Engineer: The site on this plant expansin from Atheliaceae mixes acidic side chains, exposed hydrophobic groups and glycine-rich loops. A nanobody has to cover the greasy parts while finding partners for the polar groups it takes away from water.

The target is: MFFSRRTVAVVFAAAATLVKAQSESGQGTWFEVGLGACGVYNVDTDHIVAISEALFDSYPATSPGNPNTNTVCNRAISITYNGITAQALVTDRCAGCAGWGDVDMSPSLFSVFADQGVGRLYGVNWNFI

The starting nanobody, numbered sequentially along its chain, is: QVQLVESGGGLVQPGGSLRLSCAASGSTISDYDMGWYRQAPGEQRESVASMNVYGNILYADSVKGRFTISRDNAKNTVALQMNSLKPEDTAVYYCHALNVLAPPRRRYWGQGTQVTVSS

Predicted complex (target, then binder):
């Protein structure tokens, strides 16, 4: 009578949770940048966005009432318009953006997609990275 | 539309002080990011002090500890207190305002006030 010791290989299946990037769609504008809601000073050659007030405020701030500590600050996004893609950081809050997924772009970022004289893009798609 | 008028510039000796004032009209500044830029002859315009609607303030490294920006919403003014002035502070100083409420967000500029620091 012998007991065969079966080696139980514990397969540690690391559940790879696929974090689906949140997809947004809206209008794109541009603005003259400066000291934004995230407390970061930007210049026109930086690739940054202000996102809508509603979307910005949907993220918690670690110091309540201080937008600098909002967890959306300095997050990267990927923006696509008419088959052109560019990356940007969220550094500002657009209080007057009517659409949830609207983005107000730095001048250099907008210029990747269209001449600044266009002023407003319709059907800008973007997601957090 | 906001209109901006600077005052308080002039000639001062090194180590002296000046207080610049920016009077706004046409809109209340409570909905504006405010700031001061300066431009010396032959140089690019540079940000000196910025104050957003959230109360964040940022100074250029070259003026930090010497200059103080403040706003008075009741008087609809922004001020720049400039202490310990140096010859390199000589420039035209411009007040600017950025409306934060509605795209397209555009910056408005005053006509500038001259500050000259020389012995």
């Amino acid at each position: 009578m012998f007991f065969s010791r079966r080696t139980v290989a514990v397969v540690f299946a690391a559940a790879a949770t696929l974090v689906k990037a949140q997809s947004e769609s809206g209008q794109g504008t541009w603005f003259e940048v400066g000291l934004g809601a995230c407390g970061v000073y930007n210049v026109d050659t930086d690739h940054i966005v202000a996102i809508s007030e509603a979307l910005f405020d949907s993220y918690p701030a670690t110091s309540p009432g201080n937008p600098n500590t909002n967890t959306v600050c300095n997050r990267a996004i990927s923006i696509t318009y008419n088959g052109i893609t560019a990356q940007a950081l969220v550094t500002d809050r657009c209080a007057g953006c009517a659409g949830w997924g609207d983005v107000d772009m730095s001048p250099s970022l907008f210029s990747v997609f269209a001449d600044q004289g266009v002023g407003r893009l319709y059907g800008v798609n973007w997601n957090f990275i | 539309q906001v209109q901006l008028v600077e005052s308080g510039g002039g000639l001062v000796q090194p180590g002296g002080s000046l207080r610049l004032s920016c009077a706004a009209s046409g809109s209340t500044i409570s909905d504006y990011d405010m700031g001061w830029y300066r431009q010396a002859p032959g140089e690019q315009r540079e940000s000196v002090a910025s104050m957003n609607v959230y109360g964040n303030i940022l100074y250029a490294d070259s003026v930090k500890g010497r200059f103080t920006i403040s706003r008075d919403n009741a008087k609809n003014t922004v001020a720049l207190q400039m202490n310990s002035l140096k010859p390199e502070d000589t420039a035209v100083y411009y007040c600017h305002a950025l409306n934060v409420l509605a795209p397209p967000r555009r910056r408005y500029w005053g006509q500038g006030t001259q500050v000259t620091v020389s012995s």

Analyst: All structures and binding effects here come from computation, not measurement. At the start, the binder's CDR2 lies around target L35, its framework meets target Y41, and its CDR3 reaches target F31, E32, D92 and D104.

Engineer: Does the binder mutation L98->K gain or lose affinity?

Analyst: It gains predicted affinity and becomes the incumbent. The CDR3 leucine only grazes target F31 and E32, whereas lysine hydrogen-bonds to the E32 backbone, which probably explains the gain. Binder R106 also settles against target E32, while binder P103 leaves target G96.

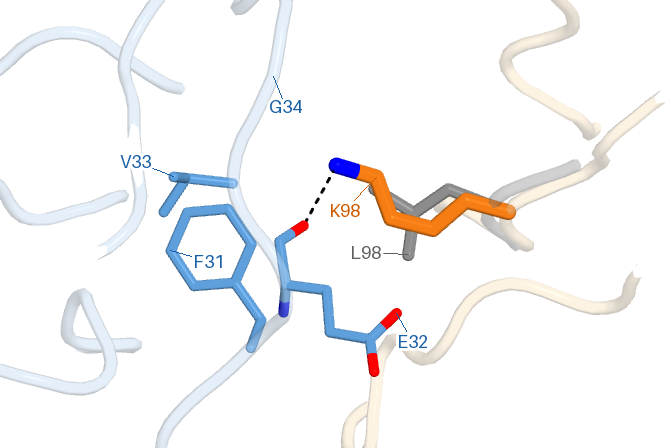
L98->K beside target F31, E32 and V33, with the old side chain gray, the new one orange and target residues blue. Only one of the repeated predictions is pictured each time, with dashes for its possible hydrogen bonds; a bond that most other predictions lack is treated as absent in the text.

Engineer: Does Y54->I + N56->L + A102->S weaken or strengthen the grip?

Analyst: It greatly weakens the predicted grip, leaving no reliable pose. In the incumbent's CDR2, Y54 and N56 hydrogen-bond to target R93 and N68 respectively, while A102 in CDR3 skims target G96. Isoleucine and leucine cannot make those side-chain bonds, a plausible cost, though no mutation is isolated.

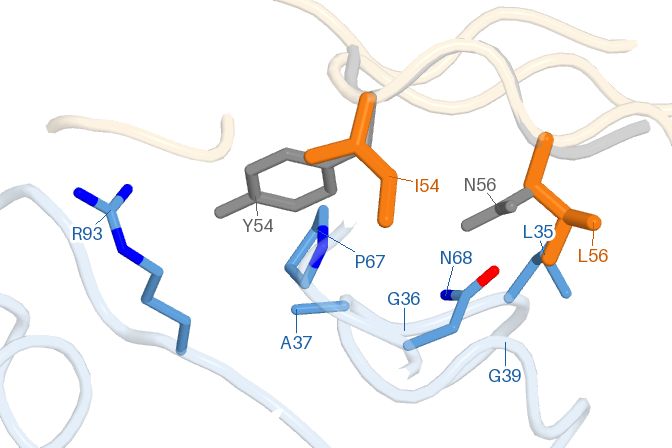
N56->L and Y54->I laid onto the incumbent's pose, near target L35, N68 and R93.

Engineer: Is N56->D + L101->D + P103->L a stronger binder than the incumbent?

Analyst: Yes, it is predicted to be far stronger, and all three mutations carry forward. Binder D56 keeps the contacts with target L35 and N68. In CDR3, D101 loses a backbone hydrogen bond to target G96, and L103 rests on target T29 and G96, where proline met T29 and C94. Leucine may fit that surface better, but the contacts hardly explain so large a gain.

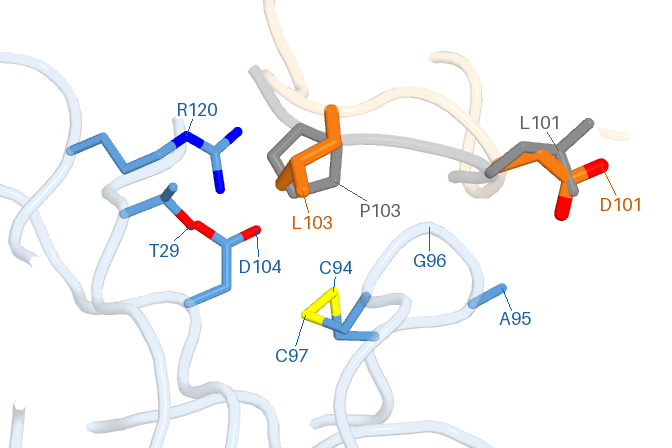
P103->L and L101->D near target T29, C94 and G96.

Engineer: Does the reversion D56->N gain or lose affinity?

Analyst: Neither; predicted affinity is about the same, so D56 stays. Both side chains lie against target L35 and hydrogen-bond to N68. The charge seems unimportant, which points to binder position 101, 103 or both for the preceding gain.

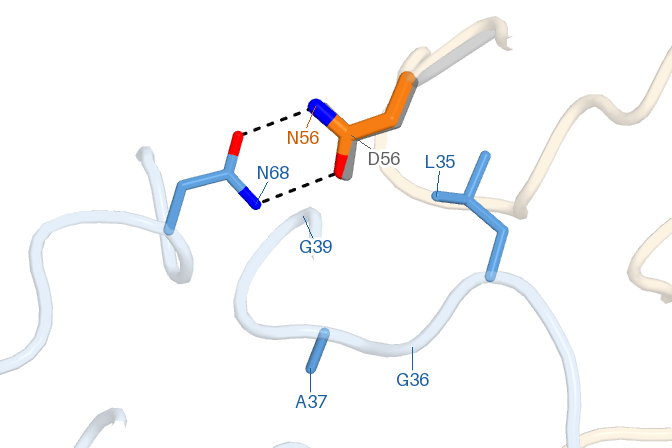
D56->N near target L35 and N68.

Engineer: What does R105->I do to the grip?

Analyst: It weakens it severely in the prediction, and no pose is trustworthy. This CDR3 arginine lies on target F31, pairs its backbone with that of E32, and forms salt bridges with D92 and D104. Short, neutral isoleucine presumably leaves both acids without their partner.

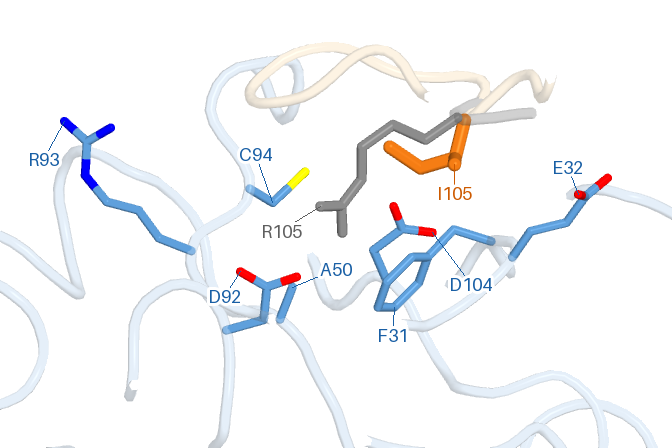
R105->I laid onto the incumbent's pose, near target F31, D92 and D104.

Engineer: Does A102->G + L103->G + P104->E bind more strongly than the incumbent?

Analyst: No, it is modelled as far weaker. Glycine at 103 gives up leucine's packing on target T29 and G96, and binder positions 102 and 104 lose their faint contacts. Binder R105 and R107 lose backbone hydrogen bonds to target E32, though R107 now leans against it. Adding glycines and removing proline may loosen the whole loop.

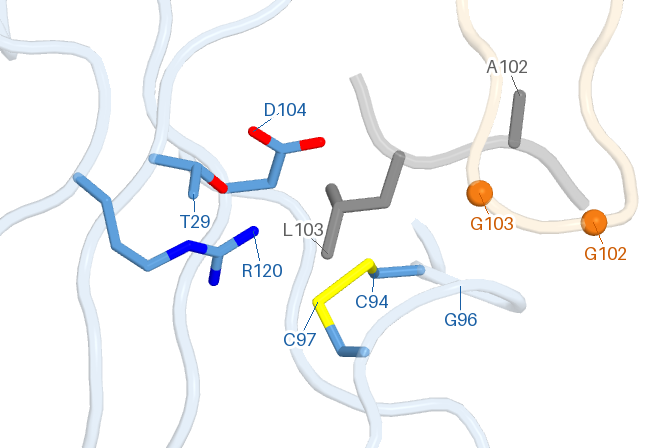
L103->G and A102->G near target T29 and G96.

Engineer: Tell me whether D56->K gains or loses affinity.

Analyst: It loses predicted affinity. Lysine still touches target L35 and reaches G39, but the hydrogen bond to N68 disappears. A short side chain that can accept a hydrogen bond seems better suited here.

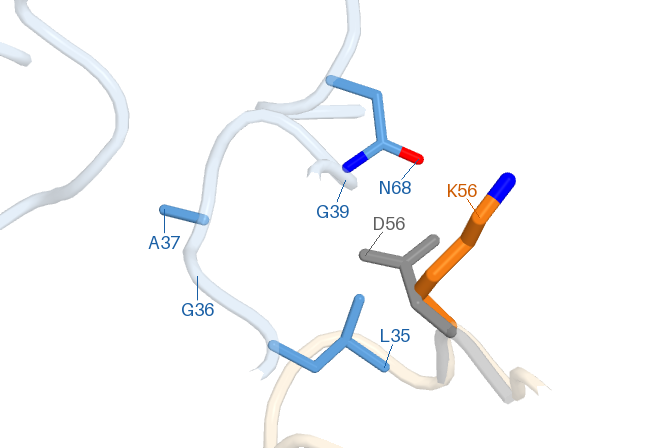
D56->K near target L35, G39 and N68.

Engineer: Does S50->Y + K98->L + R105->P tighten or loosen the grip?

Analyst: It loosens the computed grip drastically, with no dependable pose. Proline removes the charge that meets target D92 and D104, and has no backbone NH to donate. Leucine cannot keep lysine's bond to target E32, and tyrosine adds bulk where serine meets target L35 and Y41. Any of these could contribute.

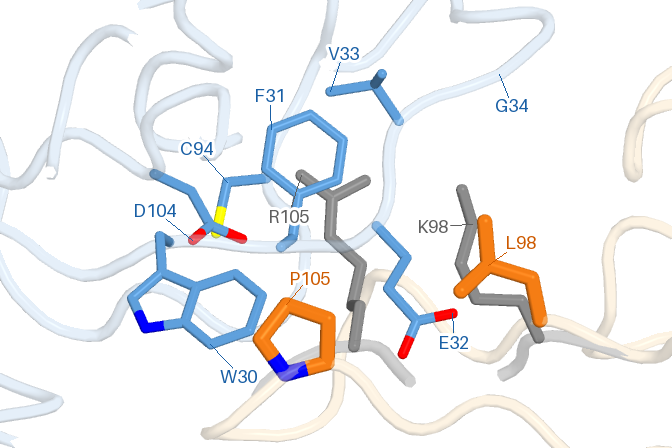
R105->P and K98->L laid onto the incumbent's pose, near target F31, E32 and D104.

Engineer: Is R105->Y a stronger binder than the incumbent?

Analyst: No, it is expected to be much weaker, and its placement is uncertain. A ring could in principle lie against target F31, but it offers D92 and D104 no positive charge. Size and polarity apparently cannot replace the salt bridges.

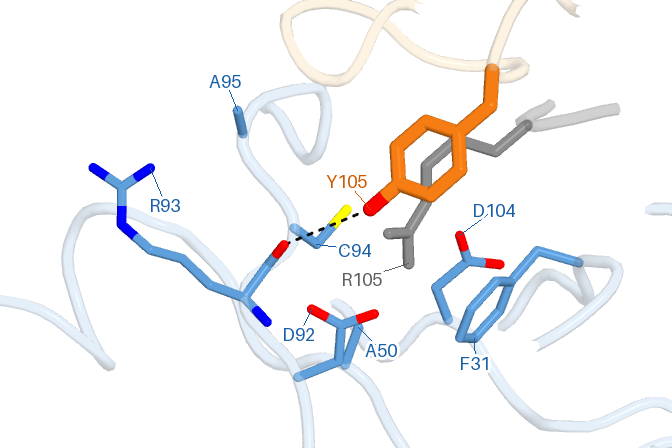
R105->Y with target F31, D92 and D104.

Engineer: Does affinity rise or fall with D33->N + Y54->K + D101->T?

Analyst: Predicted affinity falls sharply, and the binder adopts a different pose. Binder Y54 covers target A37 and P67 and bonds to R93, whereas lysine merely brushes target E53. In CDR1, position 33 shifts its faint contact from target L35 to A95, and binder T101 has no steady partner. Losing the tyrosine is a plausible cause, but it is not isolated.

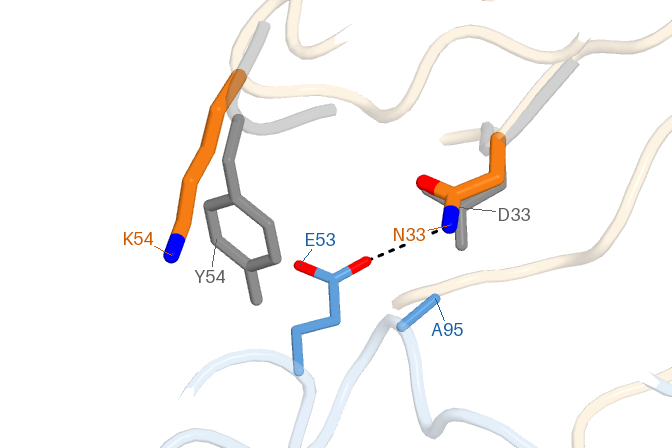
Y54->K and D33->N near target E53 and A95, with the old binder laid onto the new pose.

Engineer: Does S50->E + R105->E + R106->Q strengthen or weaken the grip?

Analyst: It weakens the modelled grip greatly, and no convincing pose emerges. Glutamate at 105 would face target D92 and D104, probably repelling them. The mutant also replaces binder R106, which lies against target W30 and E32 and bonds to the W30 backbone. The effect at binder position 50 cannot be separated out here.

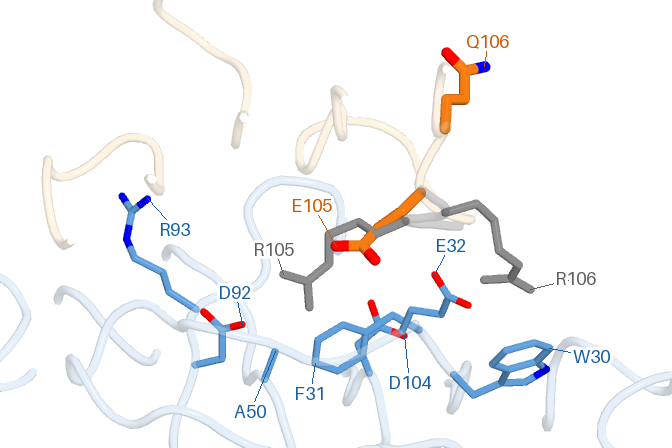
R105->E and R106->Q with target W30, E32, D92 and D104.

Engineer: Is D33->Q + L58->N + D101->N stronger than the incumbent?

Analyst: No, it is predicted to be weaker. Binder Q33 gains packing and a hydrogen bond with target L35, but binder N52 loses its bond to that backbone, and R105 its backbone bond to target E32. Binder N101 stays peripheral. N58 in CDR2 still meets target L35 and Y41, though an amide may suit that hydrophobic patch less than leucine does.

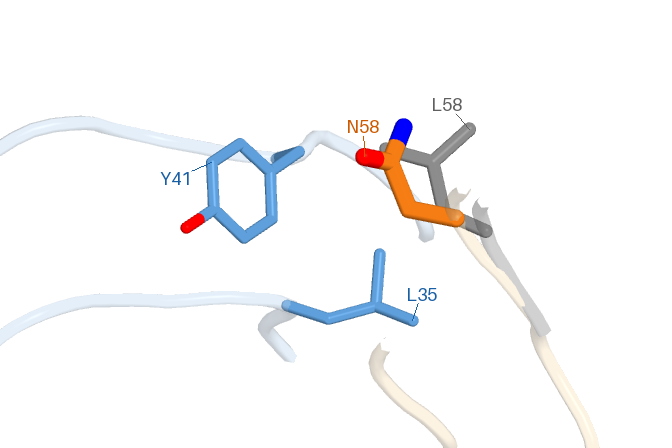
L58->N near target L35 and Y41.

Engineer: Does N52->S + R106->K + R107->T gain or lose affinity?

Analyst: It loses a great deal of predicted affinity and cannot be placed reliably. All three original residues hydrogen-bond to target backbone: N52 to L35 and G36, R106 to W30, and R107 to V33. Binder R107 also forms a salt bridge with target E32. The shorter replacements probably cannot sustain this network.

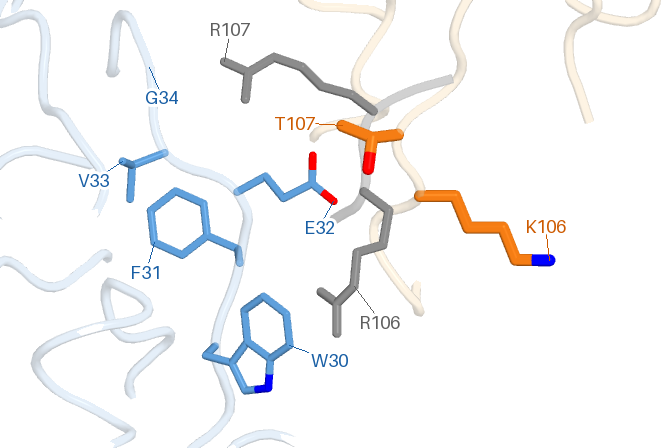
R107->T and R106->K laid onto the incumbent's pose, near target W30, E32 and V33.

Engineer: Does R105->K weaken or strengthen the grip?

Analyst: It weakens the predicted grip by a wide margin. Lysine keeps the contact with target F31 and the salt bridge to D104, but loses D92 and the backbone bond to E32. Charge alone seems insufficient; arginine's broad guanidinium group can probably span two acids where lysine serves one.

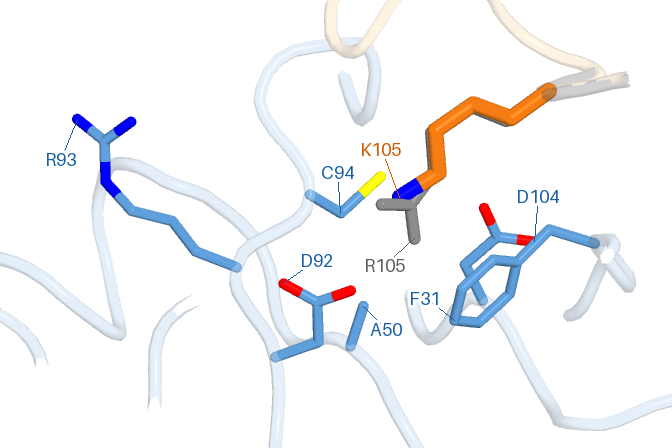
R105->K near target F31, D92 and D104.

Engineer: Is S50->E alone stronger than the incumbent?

Analyst: No, it is computed to be about equivalent, so serine stays. Glutamate lies against target L35 and Y41 just as serine does. This suggests that the earlier loss with S50->E + R105->E + R106->Q comes mainly from replacing one or both arginines.

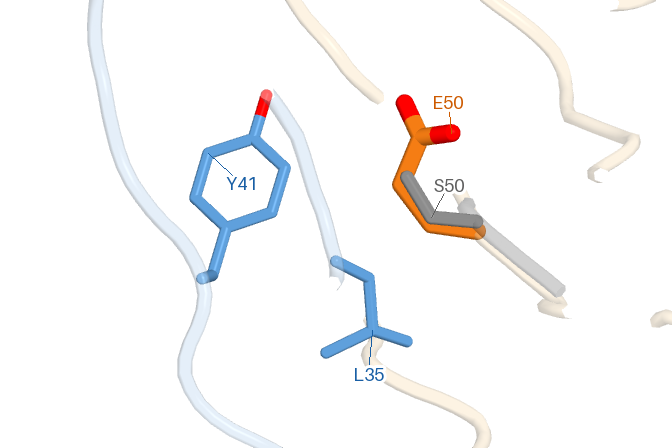
S50->E near target L35 and Y41.

Engineer: Tell me whether D56->Y gains or loses affinity.

Analyst: It loses affinity in the prediction. The ring touches target L35, G39 and N68, but the hydrogen bond to N68 is gone, as is binder N52's bond to the target L35 backbone. The extra packing apparently does not repay those losses.

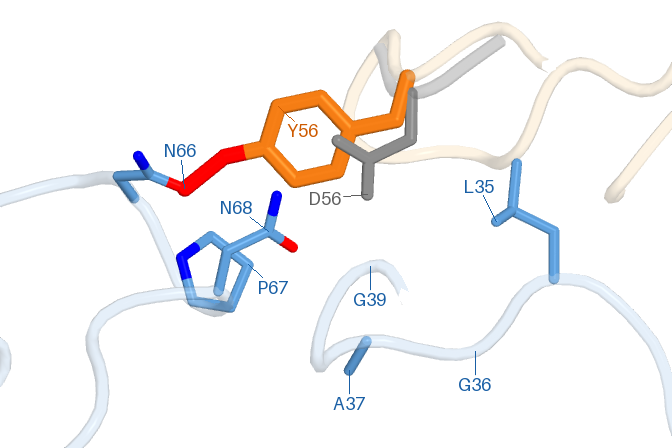
D56->Y near target L35, G39 and N68.

Engineer: How does D33->S + L103->M + R106->L affect the grip?

Analyst: The modelled grip is much weaker. Binder M103 keeps target T29 and G96 and adds C94, while S33 loses only a glancing contact. Binder L106 still meets target E32 but neither packs against nor bonds to W30, and binder N52 loses its bond to target L35. Those missing contacts may matter most, although the mutations are not separated.

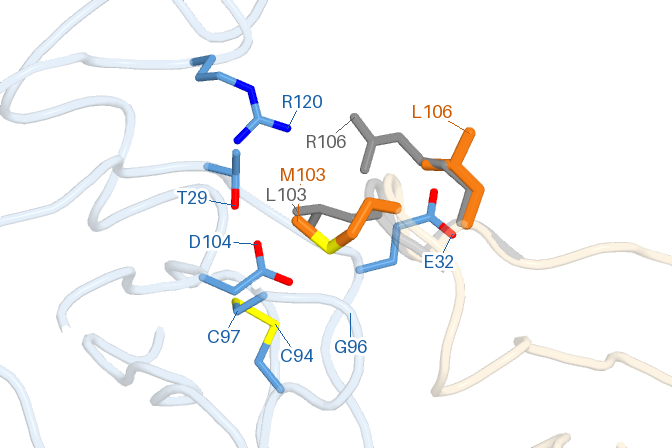
L103->M and R106->L near target T29, E32, C94 and G96.

Engineer: Is D56->Y + K98->R + R107->Y a stronger binder than the incumbent?

Analyst: No, it is predicted to be about equivalent, and the incumbent stays. Binder R98 preserves the bond to the target E32 backbone. Binder Y107 lies on E32 and keeps its own backbone bond to it, but loses the salt bridge and the bond to target V33. Binder Y56 only packs on target N68, binder N52 loses its bond to target L35, and framework S47 gains packing on target Y41. Since D56->Y alone is unfavorable, the other mutations may compensate.

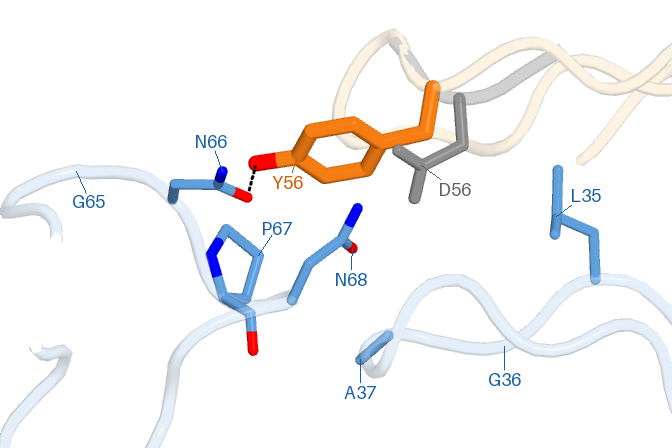
D56->Y near target L35, P67 and N68.

Engineer: Which design comes out best overall?

Analyst: The one carrying N56->D + L98->K + L101->D + P103->L, predicted to bind far better than the start, with a confidently modelled interface.

Its sequence is: QVQLVESGGGLVQPGGSLRLSCAASGSTISDYDMGWYRQAPGEQRESVASMNVYGDILYADSVKGRFTISRDNAKNTVALQMNSLKPEDTAVYYCHAKNVDALPRRRYWGQGTQVTVSS

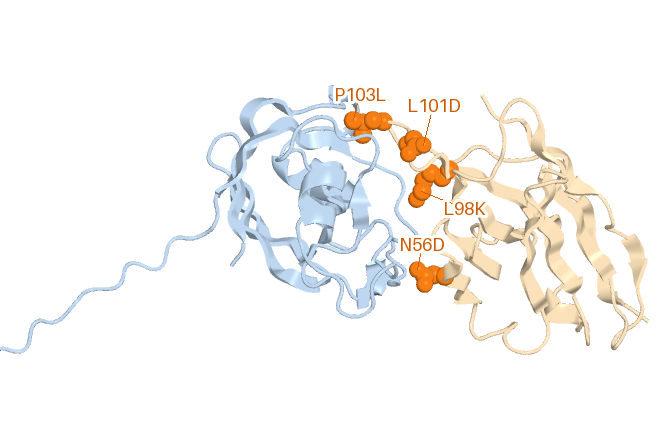
The whole final complex, with the target pale blue, the binder pale orange and side chains that differ from the start as orange spheres.

Engineer: What does this target want from a binder?

Analyst: The predictions most clearly favor arginine at binder position 105, lying on target F31 and bridging D92 and D104. Around it, they favor hydrogen bonds to the target backbone from W30 to V33, with lysine or perhaps arginine at binder 98 and probably arginine at 106. Binder 107 tolerates tyrosine in one combination, and leucine at 103 appears to suit target T29 and G96.

In CDR2, they favor aspartate or asparagine at 56 for target N68. Combined mutations suggest keeping binder N52 for its bonds to target backbone, Y54 against target A37, P67 and R93, and L58 over target L35 and Y41. Binder 50 accepts serine or glutamate. The predictions argue against replacing R105, even with lysine, against a large side chain at 56 on its own, and probably against a glycine-rich CDR3 tip.